Mutating a nanobody against an LSM domain-containing protein

The target was an LSM domain-containing protein from the Terrabacteria group, possibly just one domain of it.

Target sequence: MGKDRLLKQLLRERFVVTLRTGESFDGLLVDADEKTVRMVDAFALTDAGRKVVDGELFVPRSEIVYLQRPGVAA

Starting nanobody, numbered sequentially like the target: QVQLVESGGGLVQAGDSLRLSCAASGLTFSSYSMGWFRQAPGREREFVASILWNGVMIYGTDSVKGRFAISRDNAKNTMYLQMNSLKPEDTAVYYCAAGKFVIGGENAEYWGQGTQVTVSS

The two are predicted to dock like this:
Amino acid sequence: MGKDRLLKQLLRERFVVTLRTGESFDGLLVDADEKTVRMVDAFALTDAGRKVVDGELFVPRSEIVYLQRPGVAA
Amino acid sequence: QVQLVESGGGLVQAGDSLRLSCAASGLTFSSYSMGWFRQAPGREREFVASILWNGVMIYGTDSVKGRFAISRDNAKNTMYLQMNSLKPEDTAVYYCAAGKFVIGGENAEYWGQGTQVTVSS
Repeated sequence: MGKDRLLKQLLRERFVVTLRTGESFDGLLVDADEKTVRMVDAFALTDAGRKVVDGELFVPRSEIVYLQRPGVAA
Repeated sequence: QVQLVESGGGLVQAGDSLRLSCAASGLTFSSYSMGWFRQAPGREREFVASILWNGVMIYGTDSVKGRFAISRDNAKNTMYLQMNSLKPEDTAVYYCAAGKFVIGGENAEYWGQGTQVTVSS
């Protein structure tokens, strides 16, 4: 209930999402509903560096362990 | 002996729907990310959509959004692409791909032979 209000306040900001399986993505949060987070302009964060995600990212909310603001230079 | 076999392509009219299937063998399907790419004559191969092993979905930018839906059935070792409201611009050979990360670019480890989709006006 309160989780959706928090996510709405975070729309149109960049975040790093980390998934249950260990993967992380940096992207612009543009939409969220009760089941899914949508991100654009996204990068996969890998040991080999940042890799461009060529499209819109749809992440199951059930897979998200935590959501972090990136360390921002601006 | 990994094999990816596409099916479901064909000739349809604008506005029709098609469902493509990609049956995978020779790999532990639930551990792989899967994707669809397409190539029209005279153009570079382009990313259409992918579904990662953990359920994350990625759709290529604007031409497929809202019209195509990717899914997978791990029990059947099969990935699907539901293609609705087809346009002549969707005419291409559609390729199934598999790898650790299929997020765009041509980083897939395995490729199918492709299935032709032709959309007439």

All structures and binding effects described here were predicted by computation, and none was measured.

The first design changed A to Y at position 108, in CDR3, and predicted binding deteriorated sharply. A108 had made no consistent contact with the target, and the variant could not be placed with confidence, so the contacts offered no explanation. The starting nanobody remained the baseline.

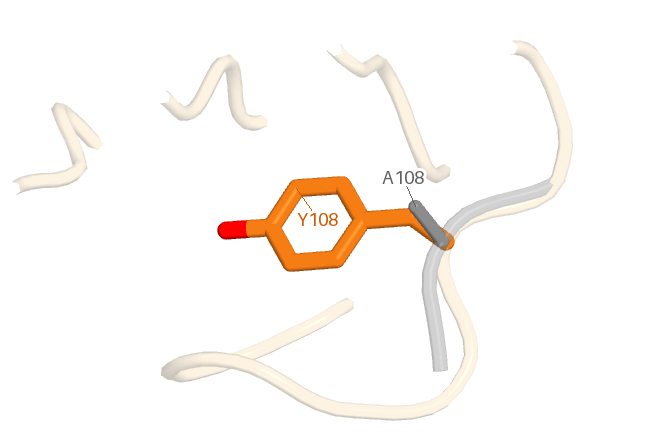
A to Y at position 108, overlaid on the earlier pose, with the old side chain gray, the new one orange and no target residue (blue in these close-ups) near enough to draw. The close-ups each come from a single predicted structure, whose polar contacts are dashed; the text follows the consensus of the predictions, so the two can differ.

Predicted affinity after changing Y to W at position 59, in CDR2, turned out far lower. Both residues made a main-chain hydrogen bond with target E56 and packed against target F58. The larger indole may have fitted less comfortably, but the contacts themselves did not show why.

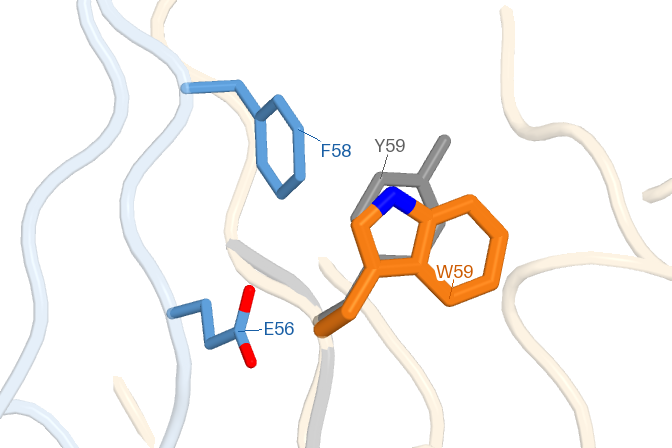
Y to W at position 59, with target E56 and F58.

For F to V at position 101, in CDR3, the bottom line was much poorer predicted binding. The phenyl ring had rested against target E23 and T46, and no reliable pose emerged without it. A short, branched valine probably could not span the same surface.

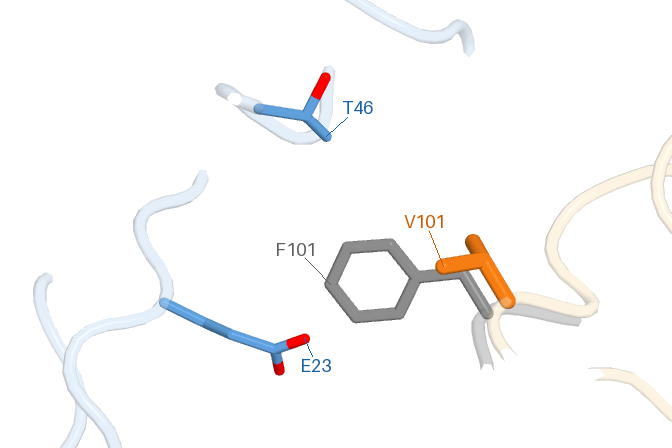
F to V at position 101, with target E23 and T46.

Changing L to F at position 52, M to K at 57, F to G at 101 and N to G at 107 amounted to a large predicted setback. Binder L52 had only grazed target F25, and N107 had no regular partner. M57 and F101 had both packed on the target, so they were the likelier losses, though the new pose was too uncertain to check.

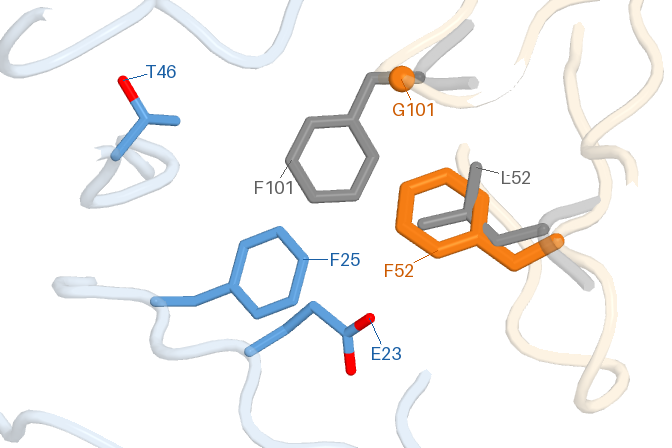
F to G at position 101 and L to F at 52, overlaid on the earlier pose, with target E23, F25 and T46.

With M to W at position 57, in CDR2, the nanobody became a tighter partner in the prediction. The methionine had packed on target F58 and hydrogen-bonded to it backbone to backbone. Tryptophan kept both interactions and also reached target T36 and P60, so its broad ring probably covered more surface beside the paired backbones. This design became the baseline.

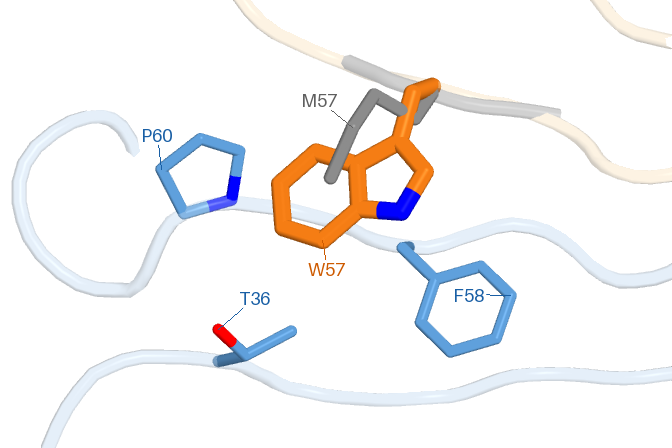
M to W at position 57, with target T36, F58 and P60.

A design with V to L at position 56, I to F at 58, Y to F at 59 and I to G at 103 was expected to bind far worse than the baseline. Binder V56 had lain against target L57 and V59, binder I58 against target V53, G55 and L57, and binder I103 against target K51 and V53. Much of that packing was altered at once, along with binder Y59, and no dependable pose remained to separate the effects.

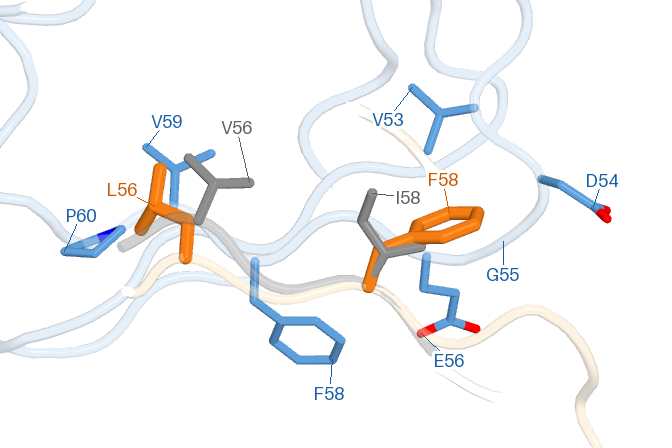
V to L at position 56 and I to F at 58, overlaid on the earlier pose, with target residues including V53, G55 and V59.

For the variant with G to N at position 104, in CDR3, predicted binding weakened. The glycine had just brushed target D54, whereas the asparagine hydrogen-bonded to the backbone of target V52. Lost loop flexibility or the cost of stripping water from the amide may have outweighed that bond in this setting.

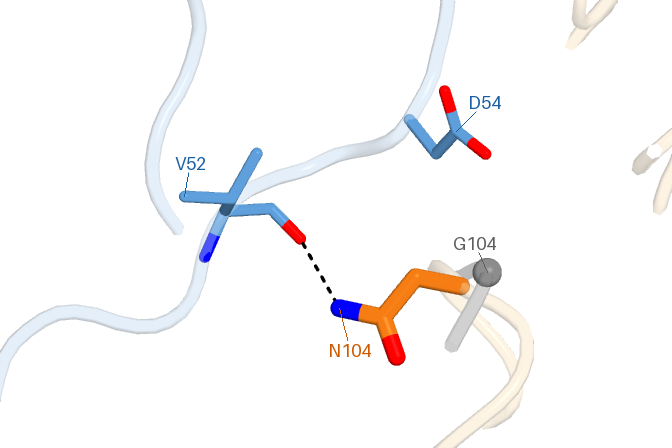
G to N at position 104, with target V52 and D54.

Computed affinity fell steeply following W to K at position 53, N to L at 54, Y to Q at 59 and G to Y at 104. Binder W53 had packed on target T21 and E23, while N54 had touched target L19 and T21 and hydrogen-bonded to E23. A leucine side chain cannot make that bond, but with four mutations and an unresolved pose, it was only one possible cause.

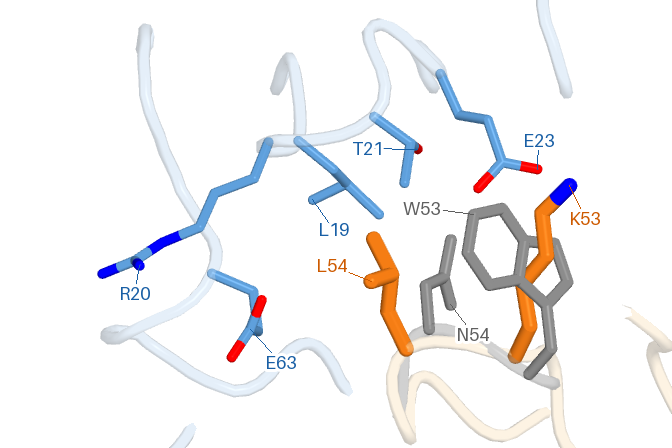
N to L at position 54 and W to K at 53, with target residues including L19, T21 and E23.

The result for S to A at position 33, in CDR1, was much poorer predicted binding. Neither residue held a contact with the target, yet binder W53 lost its packing on target T21 and gained a hydrogen bond to E23. The serine may have helped position CDR2 from within the nanobody.

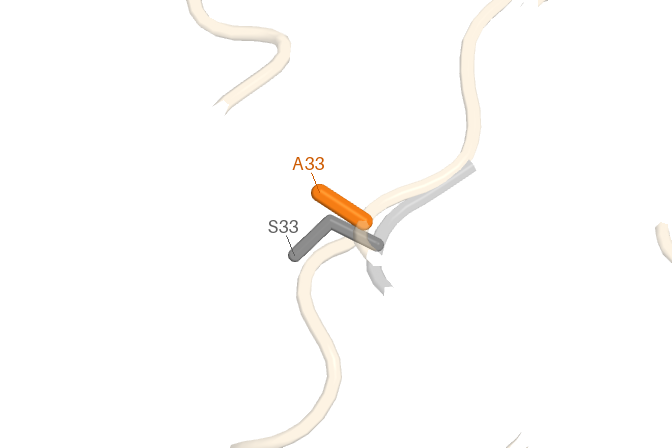
S to A at position 33, with no target residue near enough to draw.

Together, L to G at position 52, W to K at 57, I to V at 58 and I to K at 103 were a major predicted setback. Lysines replaced the tryptophan lying on target F58 and the isoleucine lying on target K51 and V53, and the other two side chains shrank. Lost hydrophobic packing was a plausible cause, although the complex could not be modelled reliably.

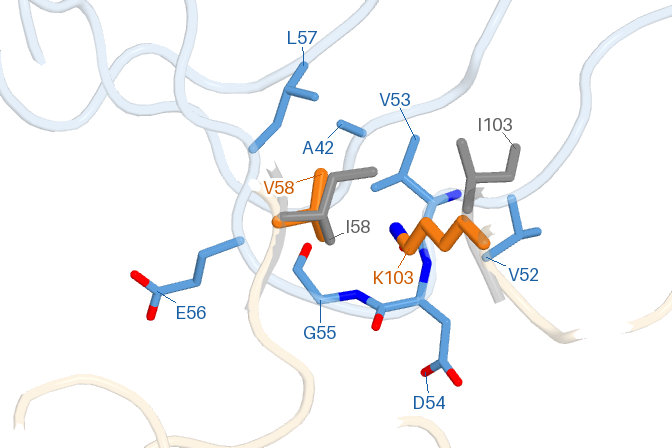
I to K at position 103 and I to V at 58, overlaid on the earlier pose, with target residues including V53, G55 and L57.

Introducing W to K at position 57 alone made the nanobody a far looser predicted partner. The main-chain hydrogen bond with target F58 survived, but packing on target T36, F58 and P60 disappeared, as did the contact of binder V56 with target V59. Backbone pairing was apparently not enough when a charged, flexible side chain replaced the ring.

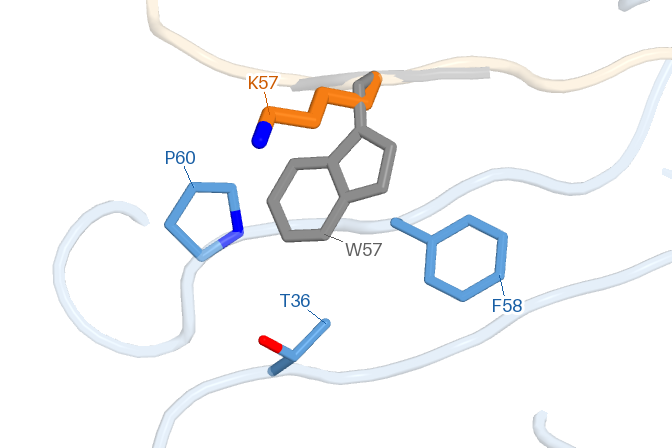
W to K at position 57, with target T36, F58 and P60.

A design with Y to M at position 59, V to L at 102, G to N at 104 and G to I at 105 was expected to bind better than the baseline. Binder M59 kept the tyrosine's contacts with target E56 and F58, N104 again bonded to the backbone of target V52, and positions 102 and 105 still had no regular partner. Binder V56 lost target V59, and binder W57 lost target P60.

These contacts did not explain the gain. Since N104 had been unfavorable alone, the benefit presumably came from the other mutations or from the combination. All four were carried forward with W57 as the new baseline.

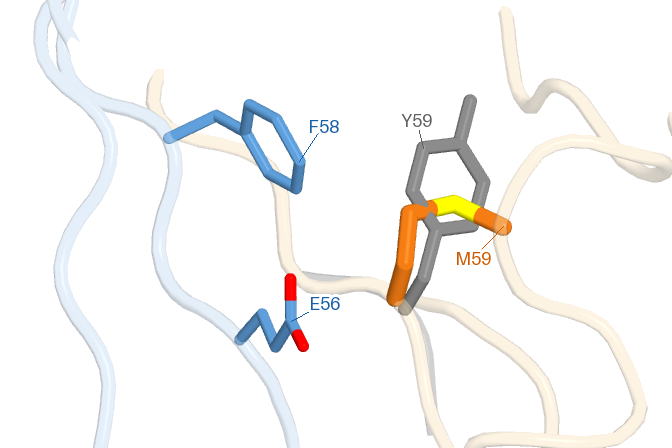
Y to M at position 59, with target E56 and F58.

For the variant with N to K at position 54, G to K at 55, I to L at 58 and F to N at 101, predicted binding deteriorated greatly. Binder position 54 lost its hydrogen bonds to target T21 and E23, position 101 lost its packing on target E23, F25 and A44, and position 58 no longer reached target G55. Binder V56 and W57 also lost some packing. New contacts, including binder K55 on target P60 and binder W53 on target E23 and F25, apparently did not compensate.

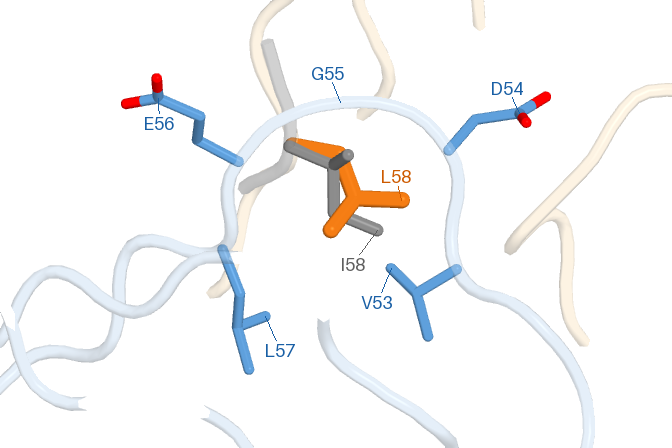
I to L at position 58, with target residues including V53, G55 and L57.

Predicted affinity following W to F at position 53, N to P at 54, G to L at 55 and I to R at 103 turned out far lower. No trustworthy pose was found. Proline removed the amide that had bonded to target T21 and E23 and may have distorted the CDR2 turn, while arginine put a positive charge where isoleucine had packed on target K51.

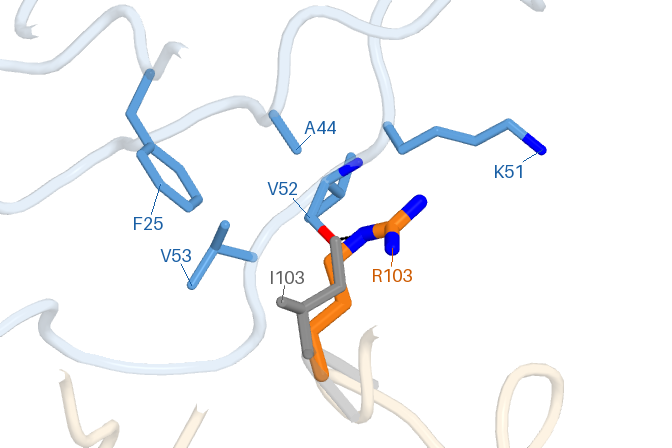
I to R at position 103, with target residues including K51 and V53.

For L to I at position 52, W to R at 53, G to V at 55 and M to K at 59, the upshot was much poorer predicted binding. Binder R53 gained a salt bridge with target E23 and a hydrogen bond to T21, but binder N54 lost its bonds to both, suggesting competition for the same partners. Binder K59 lost the backbone bond with target E56 and the packing on target F58. Binder V55 made only glancing contacts, and I52 no steady ones.

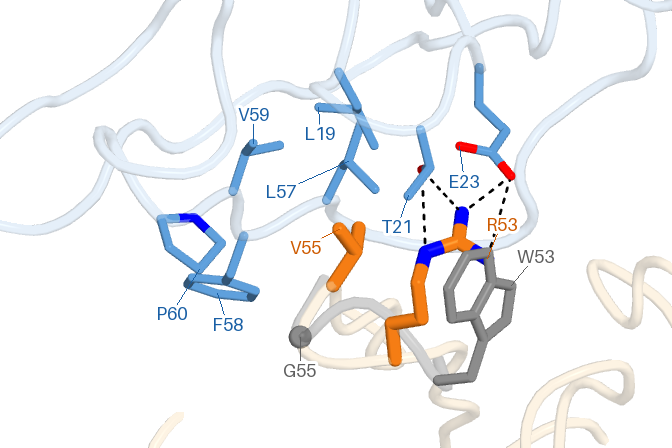
W to R at position 53 and G to V at 55, with target residues including T21, E23 and P60.

Changing L to V at position 52, N to R at 54, I to K at 58 and N to L at 104 was a severe predicted setback. It removed two hydrogen-bonding amides and put a charge where binder I58 had met target V53, G55 and L57. Either could have been costly, but the pose was too uncertain to tell.

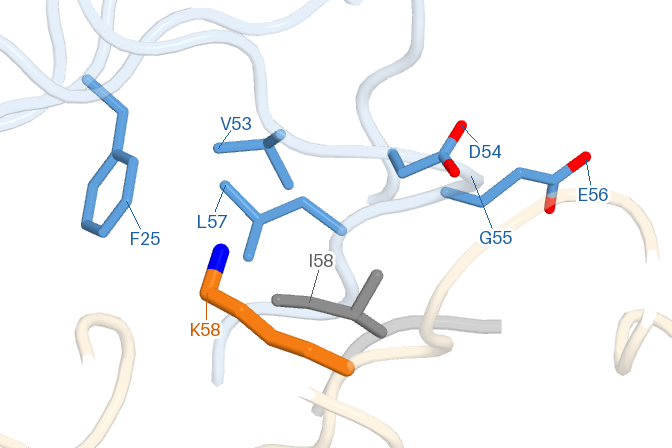
I to K at position 58, with target residues including V53, G55 and L57.

With W to K at position 57, F to G at 101, L to G at 102 and I to R at 103, the target had a far looser predicted partner. The nanobody settled in a different pose, with the backbone of binder K57 paired to target D54 instead of target F58. Binder R103 formed a salt bridge with target D47 and bonded to the backbone of L45, while both new glycines lay by target E23. These polar contacts seemed a poor exchange for the packing of W57, F101 and I103.

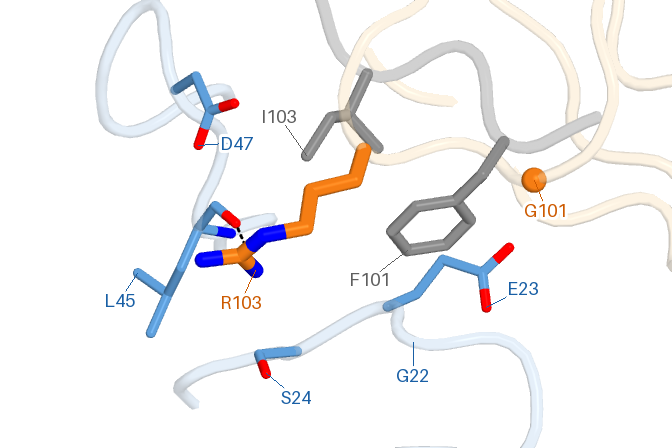
I to R at position 103 and F to G at 101, with the old binder overlaid on the new pose beside target residues including E23, L45 and D47.

A design with W to F at position 57, I to L at 58, M to L at 59 and N to I at 104 was expected to bind far worse than the baseline. Binder positions 57 to 59 stayed hydrophobic, yet no convincing pose emerged. Their exact shapes may have mattered along target residues 53 to 58, although the amide that bonded to target V52 was also removed.

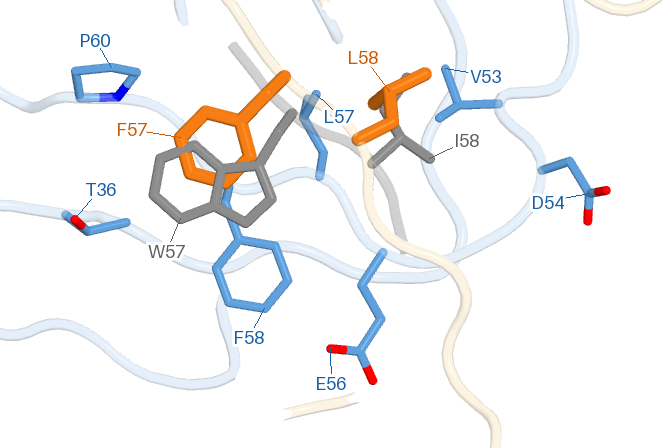
I to L at position 58 and W to F at 57, with target residues including T36, V53, L57 and F58.

For the variant with V to A at position 56, I to W at 58, F to I at 101 and I to N at 103, predicted binding dropped sharply. All four original side chains had packed on the target, around its L57, V53 and F25. The replacements were smaller, bulkier or more polar and may have spoiled that fit, but the pose could not be established.

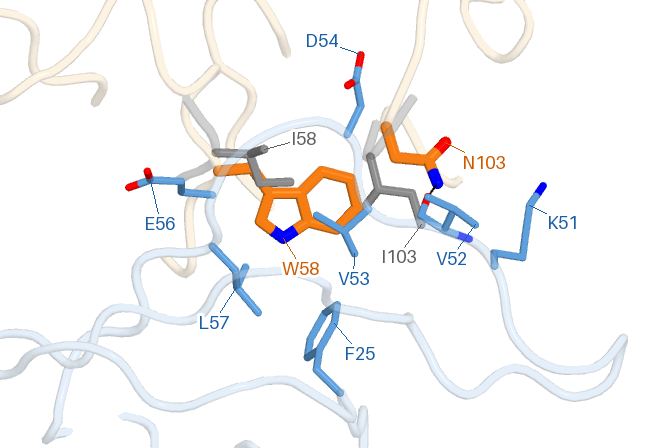
I to W at position 58 and I to N at 103, with target residues including K51, V53 and L57.

The best design overall therefore carried M to W at position 57, Y to M at 59, V to L at 102, G to N at 104 and G to I at 105. It had a confidently modelled interface and was predicted to bind far better than the starting nanobody.

Final sequence: QVQLVESGGGLVQAGDSLRLSCAASGLTFSSYSMGWFRQAPGREREFVASILWNGVWIMGTDSVKGRFAISRDNAKNTMYLQMNSLKPEDTAVYYCAAGKFLINIENAEYWGQGTQVTVSS

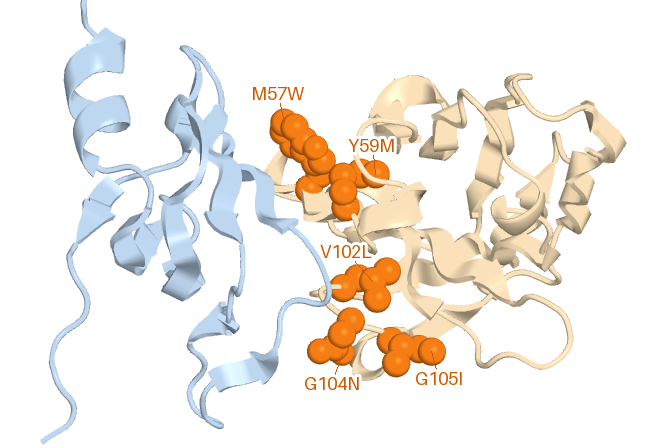
The final complex, with the target pale blue, the binder pale orange and the side chains that differ from the start as orange spheres.

The predictions favored a binder that paired its backbone with the target and covered the adjoining surface with hydrophobic side chains. Binder positions 57, 59 and 103 made main-chain bonds with target F58, E56 and D54, respectively. Position 57 did best with a broad tryptophan ring over target T36 and F58. Position 59 accommodated tyrosine or methionine, and the favored designs kept binder V56 and I58 against target L57, I103 against target V53, and aromatic F101 over target E23, F25 and A44.

Around that core, they kept binder N54 hydrogen-bonded to target T21 and E23, with binder W53 alongside. In the framework, binder F47 packed on target D54 and binder K65 formed a salt bridge with target E56, despite the like charge of binder D62 nearby. Binder N104 was favored only together with M59, L102 and I105.

The clearest things to avoid, each tested alone, were lysine at 57, tryptophan at 59, valine at 101, alanine at 33 and tyrosine at 108. Designs that put charges at the hydrophobic positions or replaced N54 also fared poorly in the predictions, even when they gained a salt bridge, though most of that evidence came from combined mutations.